# Reading a minibinder interface on a PadR family regulator

An aspartate sits beside a greasy patch of leucine, methionine and phenylalanine on the target, a PadR family transcriptional regulator from Devosiaceae. An 83-residue minibinder lays its third helix across this site. All structures and binding effects described here are computed, and none has been measured in a laboratory.

Target sequence: MGRRGFGGRGGPGGPGGAGGFGGDWGRFGDNLRIGRMLASGDLRLVALYLIEEQPRHGYDLIKAIEEKSHGLYSPSPGVIYPALTYLEEAGYATASQEGNKKAYTITEEGRTYLNDNREAVASTLDFLGKAGERAKEMREHMEARGGRDRDIPGVLPEVNEARRALKSAIASAVRGSEDQQRRLAEVLRRAAEEIGKDDVDL

Starting binder: SKKELKRRIKKARKAIKKSFKEVSEPEDKKTLKKHKKLLKKAEKLDKKSKGDPEIDDELSMLLFMLEILILSFAYEKGIKVDL

Predicted complex (target, then binder):
Amino acid sequence: MGRRGFGGRGGPGGPGGAGGFGGDWGRFGDNLRIGRMLASGDLRLVALYLIEEQPRHGYDLIKAIEEKSHGLYSPSPGVIYPALTYLEEAGYATASQEGNKKAYTITEEGRTYLNDNREAVASTLDFLGKAGERAKEMREHMEARGGRDRDIPGVLPEVNEARRALKSAIASAVRGSEDQQRRLAEVLRRAAEEIGKDDVDL
Amino acid sequence: SKKELKRRIKKARKAIKKSFKEVSEPEDKKTLKKHKKLLKKAEKLDKKSKGDPEIDDELSMLLFMLEILILSFAYEKGIKVDL
């Protein structure tokens, strides 16, 4: 039974639900599943390792973890900030105010703790890196093959051409802002409604 | 590519074999048997493919899922795999 203590609610993930594999793909595209694999101690060690590389703000730490995992895992603030609080309370990191943000710096006790756990942190980073590389390769594979959509049988060729063009436009637009994606969703919803009406002669 | 898909199958097979040698609990062996079933499905798709890009896409996605499962299990159990 999952606990909210892991906090990982999702983010972009693996392949969409294409092909004959059923719902299993959704589970691997769910960032929550990766977060469930990381014990809280593993995340604390990764956070401390990254702070040793250079002092960081909490948001910068989220980005650094995302980079180490090639986009596979991006912890939420609800996951990363308790880890930072633990490190600070344990004496492994200190926080100093830098504008309106806290910057975290490793202490000598933190360096000792990290050195005592180098194998564990290396194992976690190896997992995130390898799993991340696989996810990146799959993402690139799916992008390269976005035009291989199978035609819908029984409709005019121009309907299939329009369908493929729409899919390509959607794929391009998902790199846009959140507002752009919300507008895209509304356009798609309206199109589905229009196609479903009797006054669109299909 | 076809050569890359076969390499991925070979590496997955070796990783599952290594994991079997390193676990003793019945529940862990049961999980690895599920990985082995997916590997057999991947091997079947590879033989069936004969260059069909749709089958190769299905194989690539199956291998991705299998690779993540193998890596996650190995990480959880402290097993080093070359994958």

Mutations always refer to the binder. Each candidate is built on the current lead, initially the starting binder, and its mutations are kept only if it becomes the new lead.

## Candidate 1

What follows from K41->M + L71->F + Y75->H? K41, in helix 2, has no lasting contact. L71 touches target F127, K130 and A131, while Y75 lies against target L38, S123, T124 and F127 and hydrogen-bonds to D42 and T124.

Result: The candidate scores far below the current lead and cannot be placed reliably. Disturbing two interface residues may be responsible, but their effects cannot be separated.

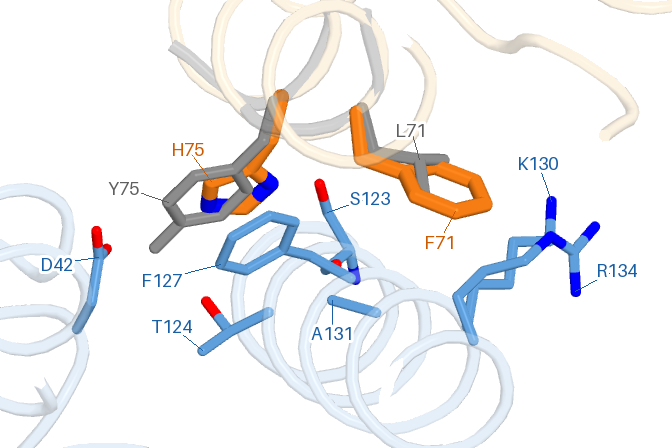
Y75->H and L71->F overlaid on the earlier pose near target D42, T124, F127 and K130, with old side chains gray, new ones orange and target residues blue. In every panel, a dashed line is a polar contact in that particular model; the text follows the consensus of the predictions, so the two can differ.

## Candidate 2

Binder E67 forms a salt bridge with target R134. How does E67->M fare?

Result: Predicted binding is about unchanged. Methionine rests against R134, and the binder shifts so that its R8 pairs with target E137, though its E4 also nears that acid. The new contacts may offset the lost bridge.

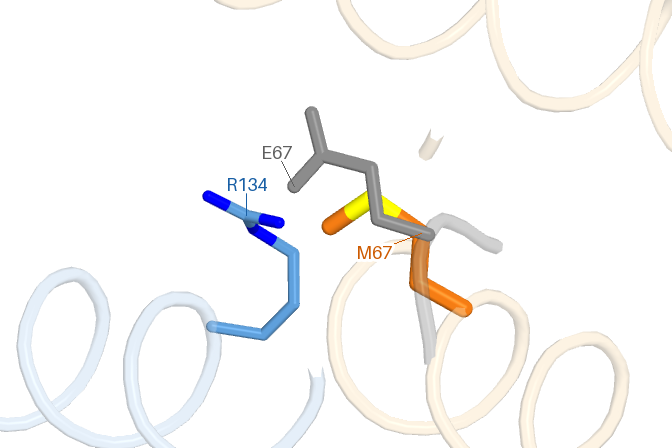
E67->M beside target R134.

## Candidate 3

What does S72->A do, given that the serine touches target M37?

Result: It is predicted to strengthen binding and becomes the current lead. Alanine reaches target F127 as well as M37, and a small nonpolar group probably suits these neighbors better than a hydroxyl. The binder resettles, gaining packing against target R134, E137 and H141 while losing hydrogen bonds to H141 and K130.

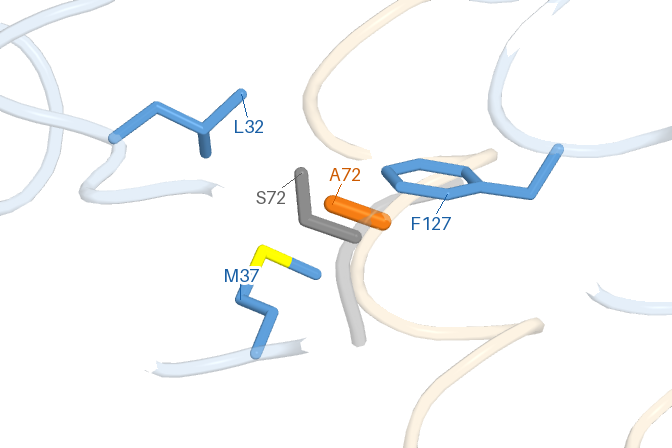
S72->A among target L32, M37 and F127.

## Candidate 4

Binder E54 makes no regular contact, D57 pairs with target R145, and L71 meets target F127, K130 and R134. What comes of E54->R + D57->E + L71->I?

Result: The candidate scores level with the current lead. R54 finds no partner and E57 only grazes R145. Isoleucine keeps leucine's contacts, suggesting that a similar hydrophobe can serve at 71.

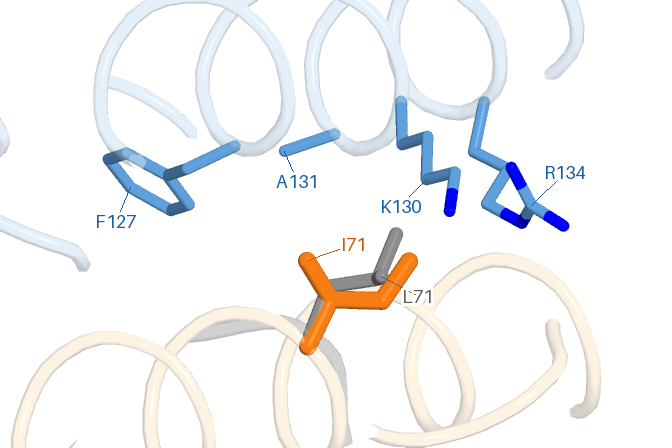
L71->I near target F127, K130, A131 and R134.

## Candidate 5

How does E58->Y affect binding, when the glutamate touches target G17?

Result: It is predicted to weaken binding greatly. Tyrosine finds target W25, but the binder moves and loses the packing of M61, F64 and I68 against target H141, E137 and R134, respectively. The bulky ring may pull the helix from a better position.

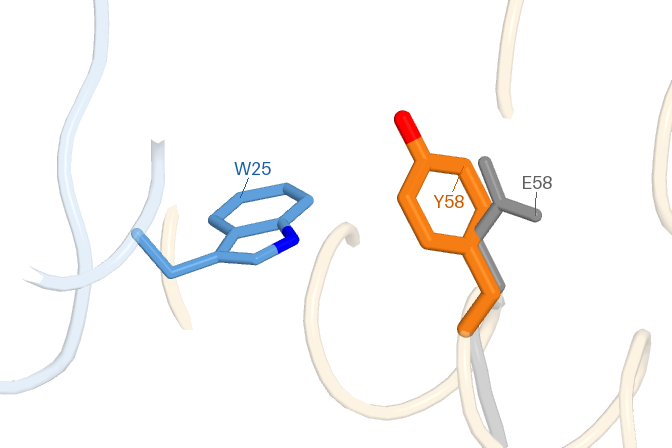
E58->Y beside target W25, with the old binder overlaid on the new pose.

## Candidate 6

Binder E67 both leans on target R134 and pairs with its charge. What happens with E67->L?

Result: The candidate falls far below the current lead, with no dependable binding pose. Methionine is tolerated here in the starting binder, so lost charge is an incomplete explanation. Branched leucine may fit less well than a flexible chain.

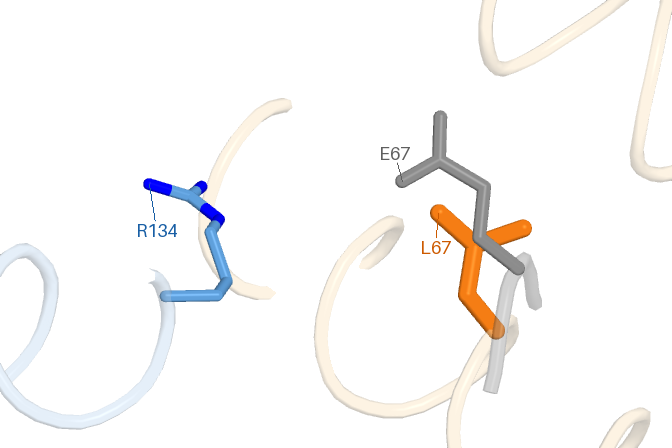
E67->L beside target R134.

## Candidate 7

What is the effect of L71->E, where leucine contacts target F127, K130 and R134?

Result: Predicted binding weakens sharply. Glutamate forms a salt bridge with R134 but loses F127 and K130. A charge pair apparently cannot replace nonpolar packing here.

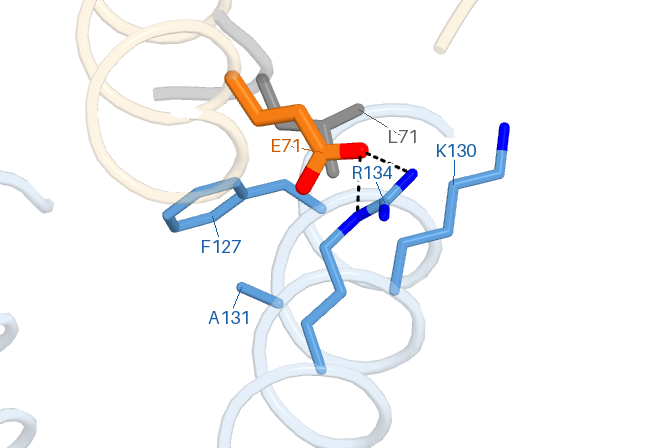
L71->E near target F127, K130, A131 and R134.

## Candidate 8

Binder M65 touches target W25 and F28; I68 touches target F28, L32, A131, R134 and A135; and L69 touches target F6. Where does M65->G + I68->L + L69->Y land?

Result: It scores about the same as the current lead. Glycine makes only faint contact, and L68 loses L32 and A135. In a shifted pose, Y69 meets target P12 and W25 and hydrogen-bonds to D24, perhaps compensating.

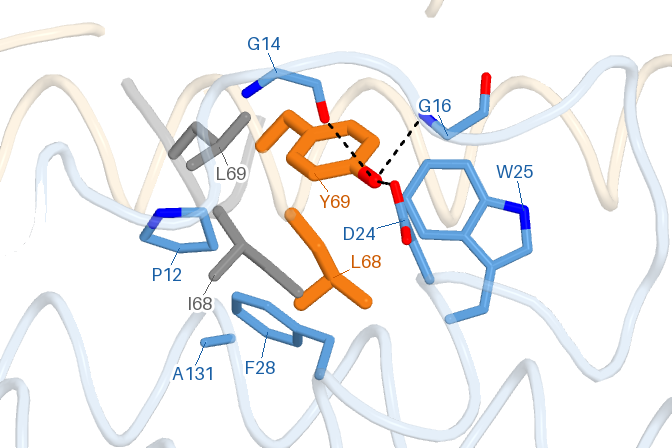
I68->L and L69->Y near target P12, D24, W25, F28 and A131.

## Candidate 9

What about I9->V + I68->M + Y75->K? I9, in helix 1, has no regular contact, I68 sits between target F28 and A131, and Y75 hydrogen-bonds to target D42 and T124.

Result: Together they are predicted to weaken binding severely. K75 forms a salt bridge with D42 but loses the T124 hydrogen bond, and M68 loses F28 and A135. The binder also shifts, bringing its R7 and R8 near the like charge of target R134. Any of these could contribute.

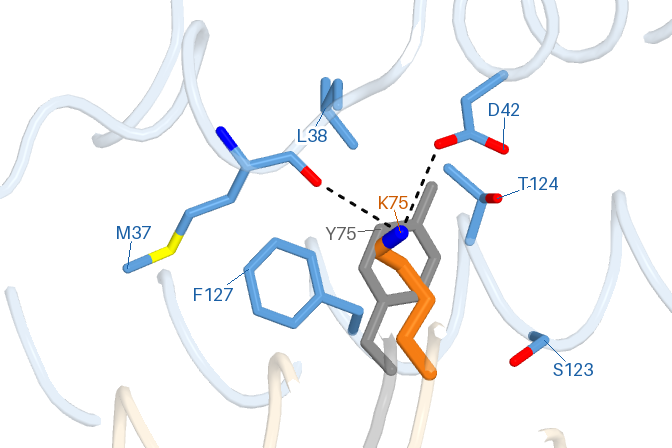
Y75->K near target M37, L38, D42, T124 and F127.

## Candidate 10

Binder S60 brushes target H141, F64 covers target R134, E137, M138 and H141, and I68 lies among target F28, L32, A131, R134 and A135. How does S60->E + F64->Y + I68->L compare?

Result: There is no clear change in predicted binding. E60 settles against H141 and Y64 keeps phenylalanine's partners, while L68 loses L32 and A135. Gains and losses may cancel.

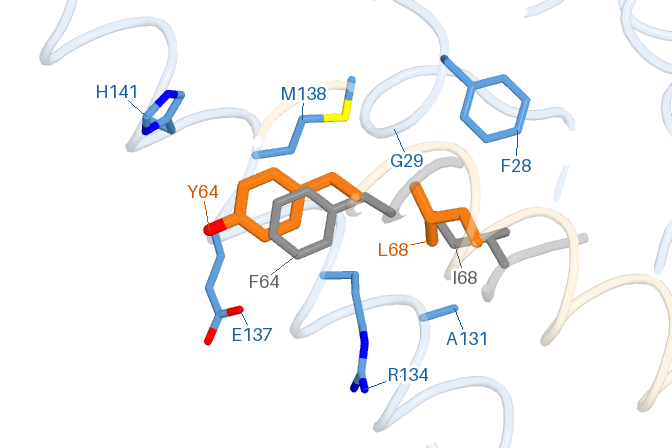
I68->L and F64->Y near target F28, A131, R134, E137, M138 and H141.

## Candidate 11

What does F64->Q do to the ring's contacts with target R134, E137, M138 and H141, and to binding overall?

Result: The candidate scores on a par with the current lead. Glutamine loses R134 but hydrogen-bonds to E137, H141 and the M138 backbone. This partly polar surface seems to accept hydrogen bonds in place of a ring.

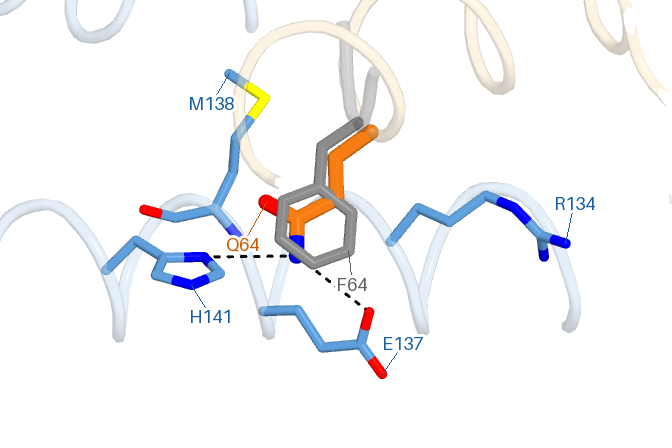
F64->Q among target R134, E137, M138 and H141.

## Candidate 12

Neither K48, in helix 2, nor E76, in helix 3, holds a contact, while F64 faces target R134, E137, M138 and H141. What follows from K48->E + F64->Y + E76->K?

Result: This candidate scores above the current lead and replaces it. The pose adjusts, Y64 retains all those partners except H141, and E48 and K76 remain unpaired with the target. The contacts do not explain the gain, and no single mutation can be credited.

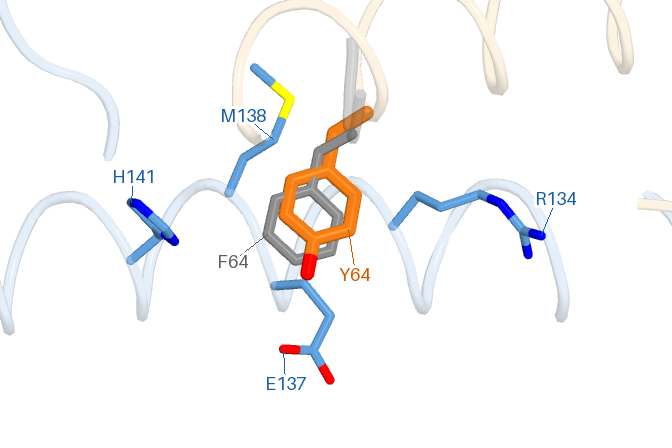
F64->Y among target R134, E137, M138 and H141.

## Candidate 13

Binder V81, in the terminal loop, just reaches target K130. What does V81->I bring?

Result: Predicted binding holds steady. The binder shifts and isoleucine makes no lasting contact, suggesting that this side chain contributes little.

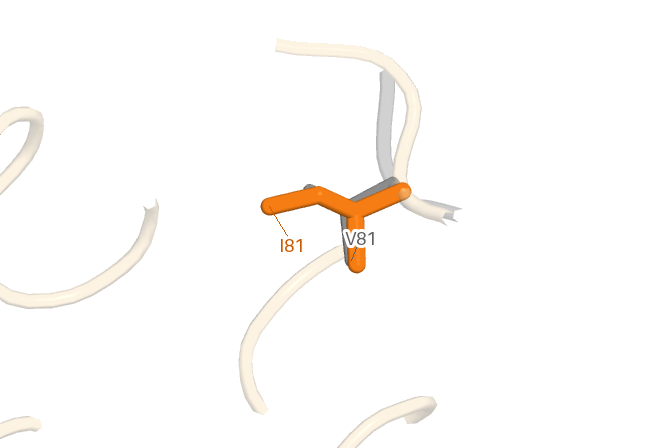
V81->I, with no target residue close enough to be drawn.

## Candidate 14

How does M61->G + E67->A + Y75->F fare? M61 contacts target W25, M138, H141 and M142, E67 pairs with target R134, and Y75 hydrogen-bonds to target D42 and T124.

Result: It scores far below the current lead. Glycine gives up most of the packing, alanine loses the salt bridge, and phenylalanine keeps the ring's contacts without its hydrogen bonds. Binder I68 and L71 also lose contacts as the pose moves. The losses probably add up, in unknown shares.

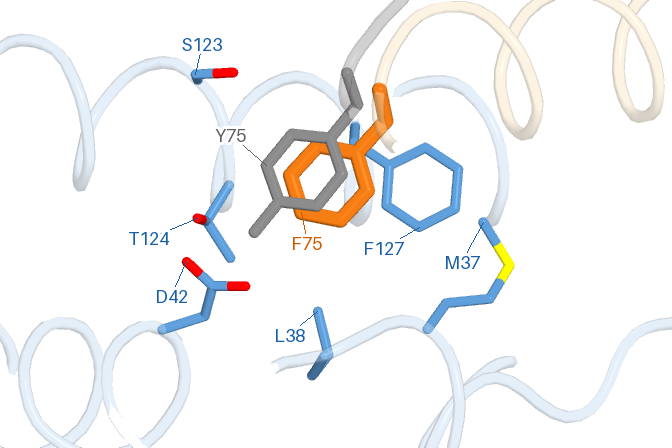
Y75->F near target L38, D42, S123, T124 and F127.

## Candidate 15

Binder L69 now rests against target F28. What is the effect of L69->V?

Result: The two designs score about equally. Valine still reaches F28, so a smaller hydrophobe appears sufficient.

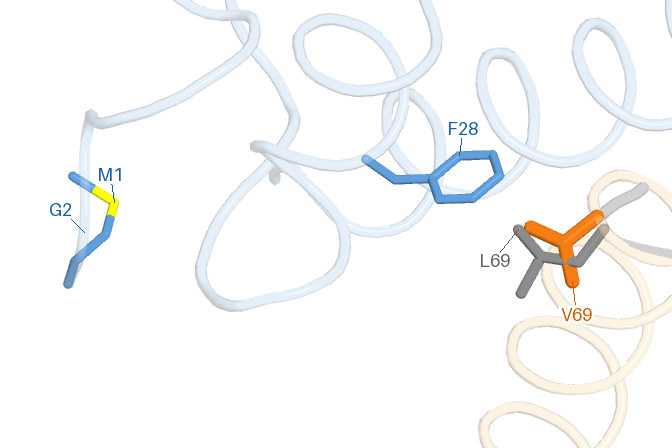
L69->V near target M1, G2 and F28.

## Candidate 16

What happens with M61->L, at the position touching target W25, M138, H141 and M142?

Result: Predicted binding stays much the same. Leucine keeps those partners and adds target R145 in an adjusted pose. Nonpolar bulk probably matters more than methionine's particular shape.

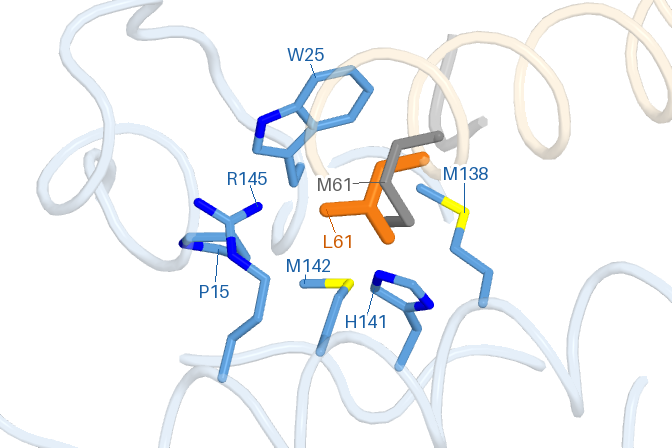
M61->L among target W25, M138, H141, M142 and R145.

## Candidate 17

How does M61->I compare with the methionine's hold on target W25, M138, H141 and M142?

Result: It scores alongside the current lead. Isoleucine loses W25 but keeps the others, which seem to be enough.

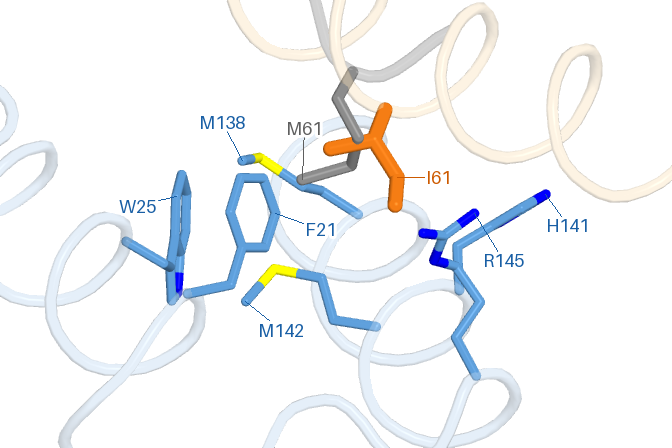
M61->I near target W25, M138, H141 and M142.

## Candidate 18

Binder E58 has no persistent contact in the current lead. What does E58->L do?

Result: Predicted binding is essentially unaltered. Leucine skims target R145, and binder Y64 gains a hydrogen bond to target E137. Unlike tyrosine earlier, leucine seems to fit without displacing the helix.

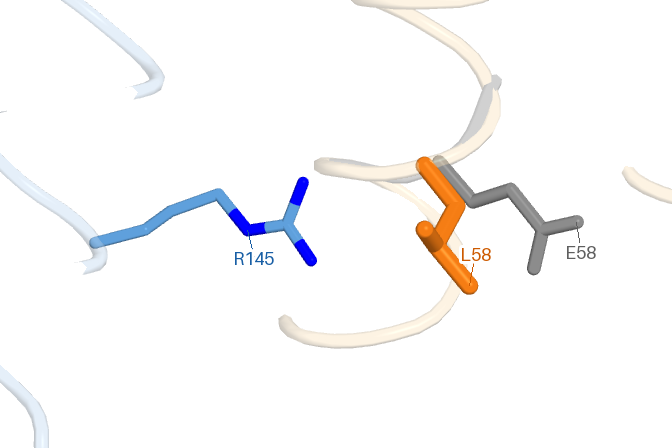
E58->L beside target R145.

## The best design

Candidate 12 is the best overall, carrying K48->E + F64->Y + S72->A + E76->K. It scores far above the starting binder, and its interface is predicted with confidence.

Final binder: SKKELKRRIKKARKAIKKSFKEVSEPEDKKTLKKHKKLLKKAEKLDKESKGDPEIDDELSMLLYMLEILILAFAYKKGIKVDL

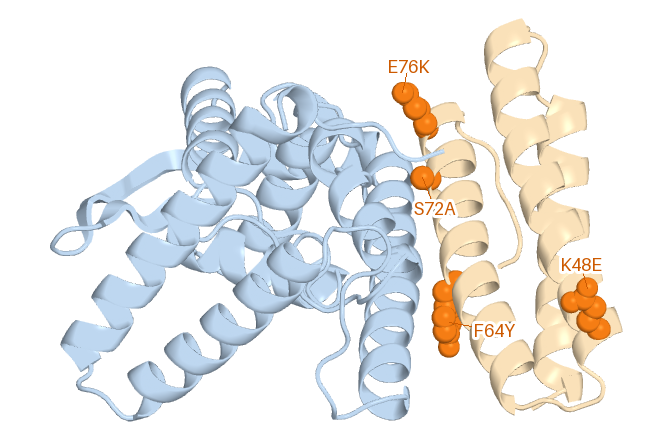
The final complex, with the target pale blue, the binder pale orange and side chains that differ from the start as orange spheres.

## What this target wants

The predictions favor a largely nonpolar face on binder helix 3. That means a sizeable hydrophobe at 61 against target M138 and M142, isoleucine at 68 against target F28 and A131, and leucine or isoleucine at 71 and alanine at 72 against target F127. Binder M65 and L69 cover target F28, though both can vary. Position 64 accepts an aromatic ring or glutamine.

Polar contacts complete the modelled interface: binder D57 with target H141, E67 with target R134, and Y75 with target D42 and T124. Tyrosine is the safest choice at 75, since every candidate replacing it scores far lower, although each also carries other mutations.

The predictions argue against glutamate at 71, leucine at 67 and tyrosine at 58, and against gaining a new contact at the cost of established packing.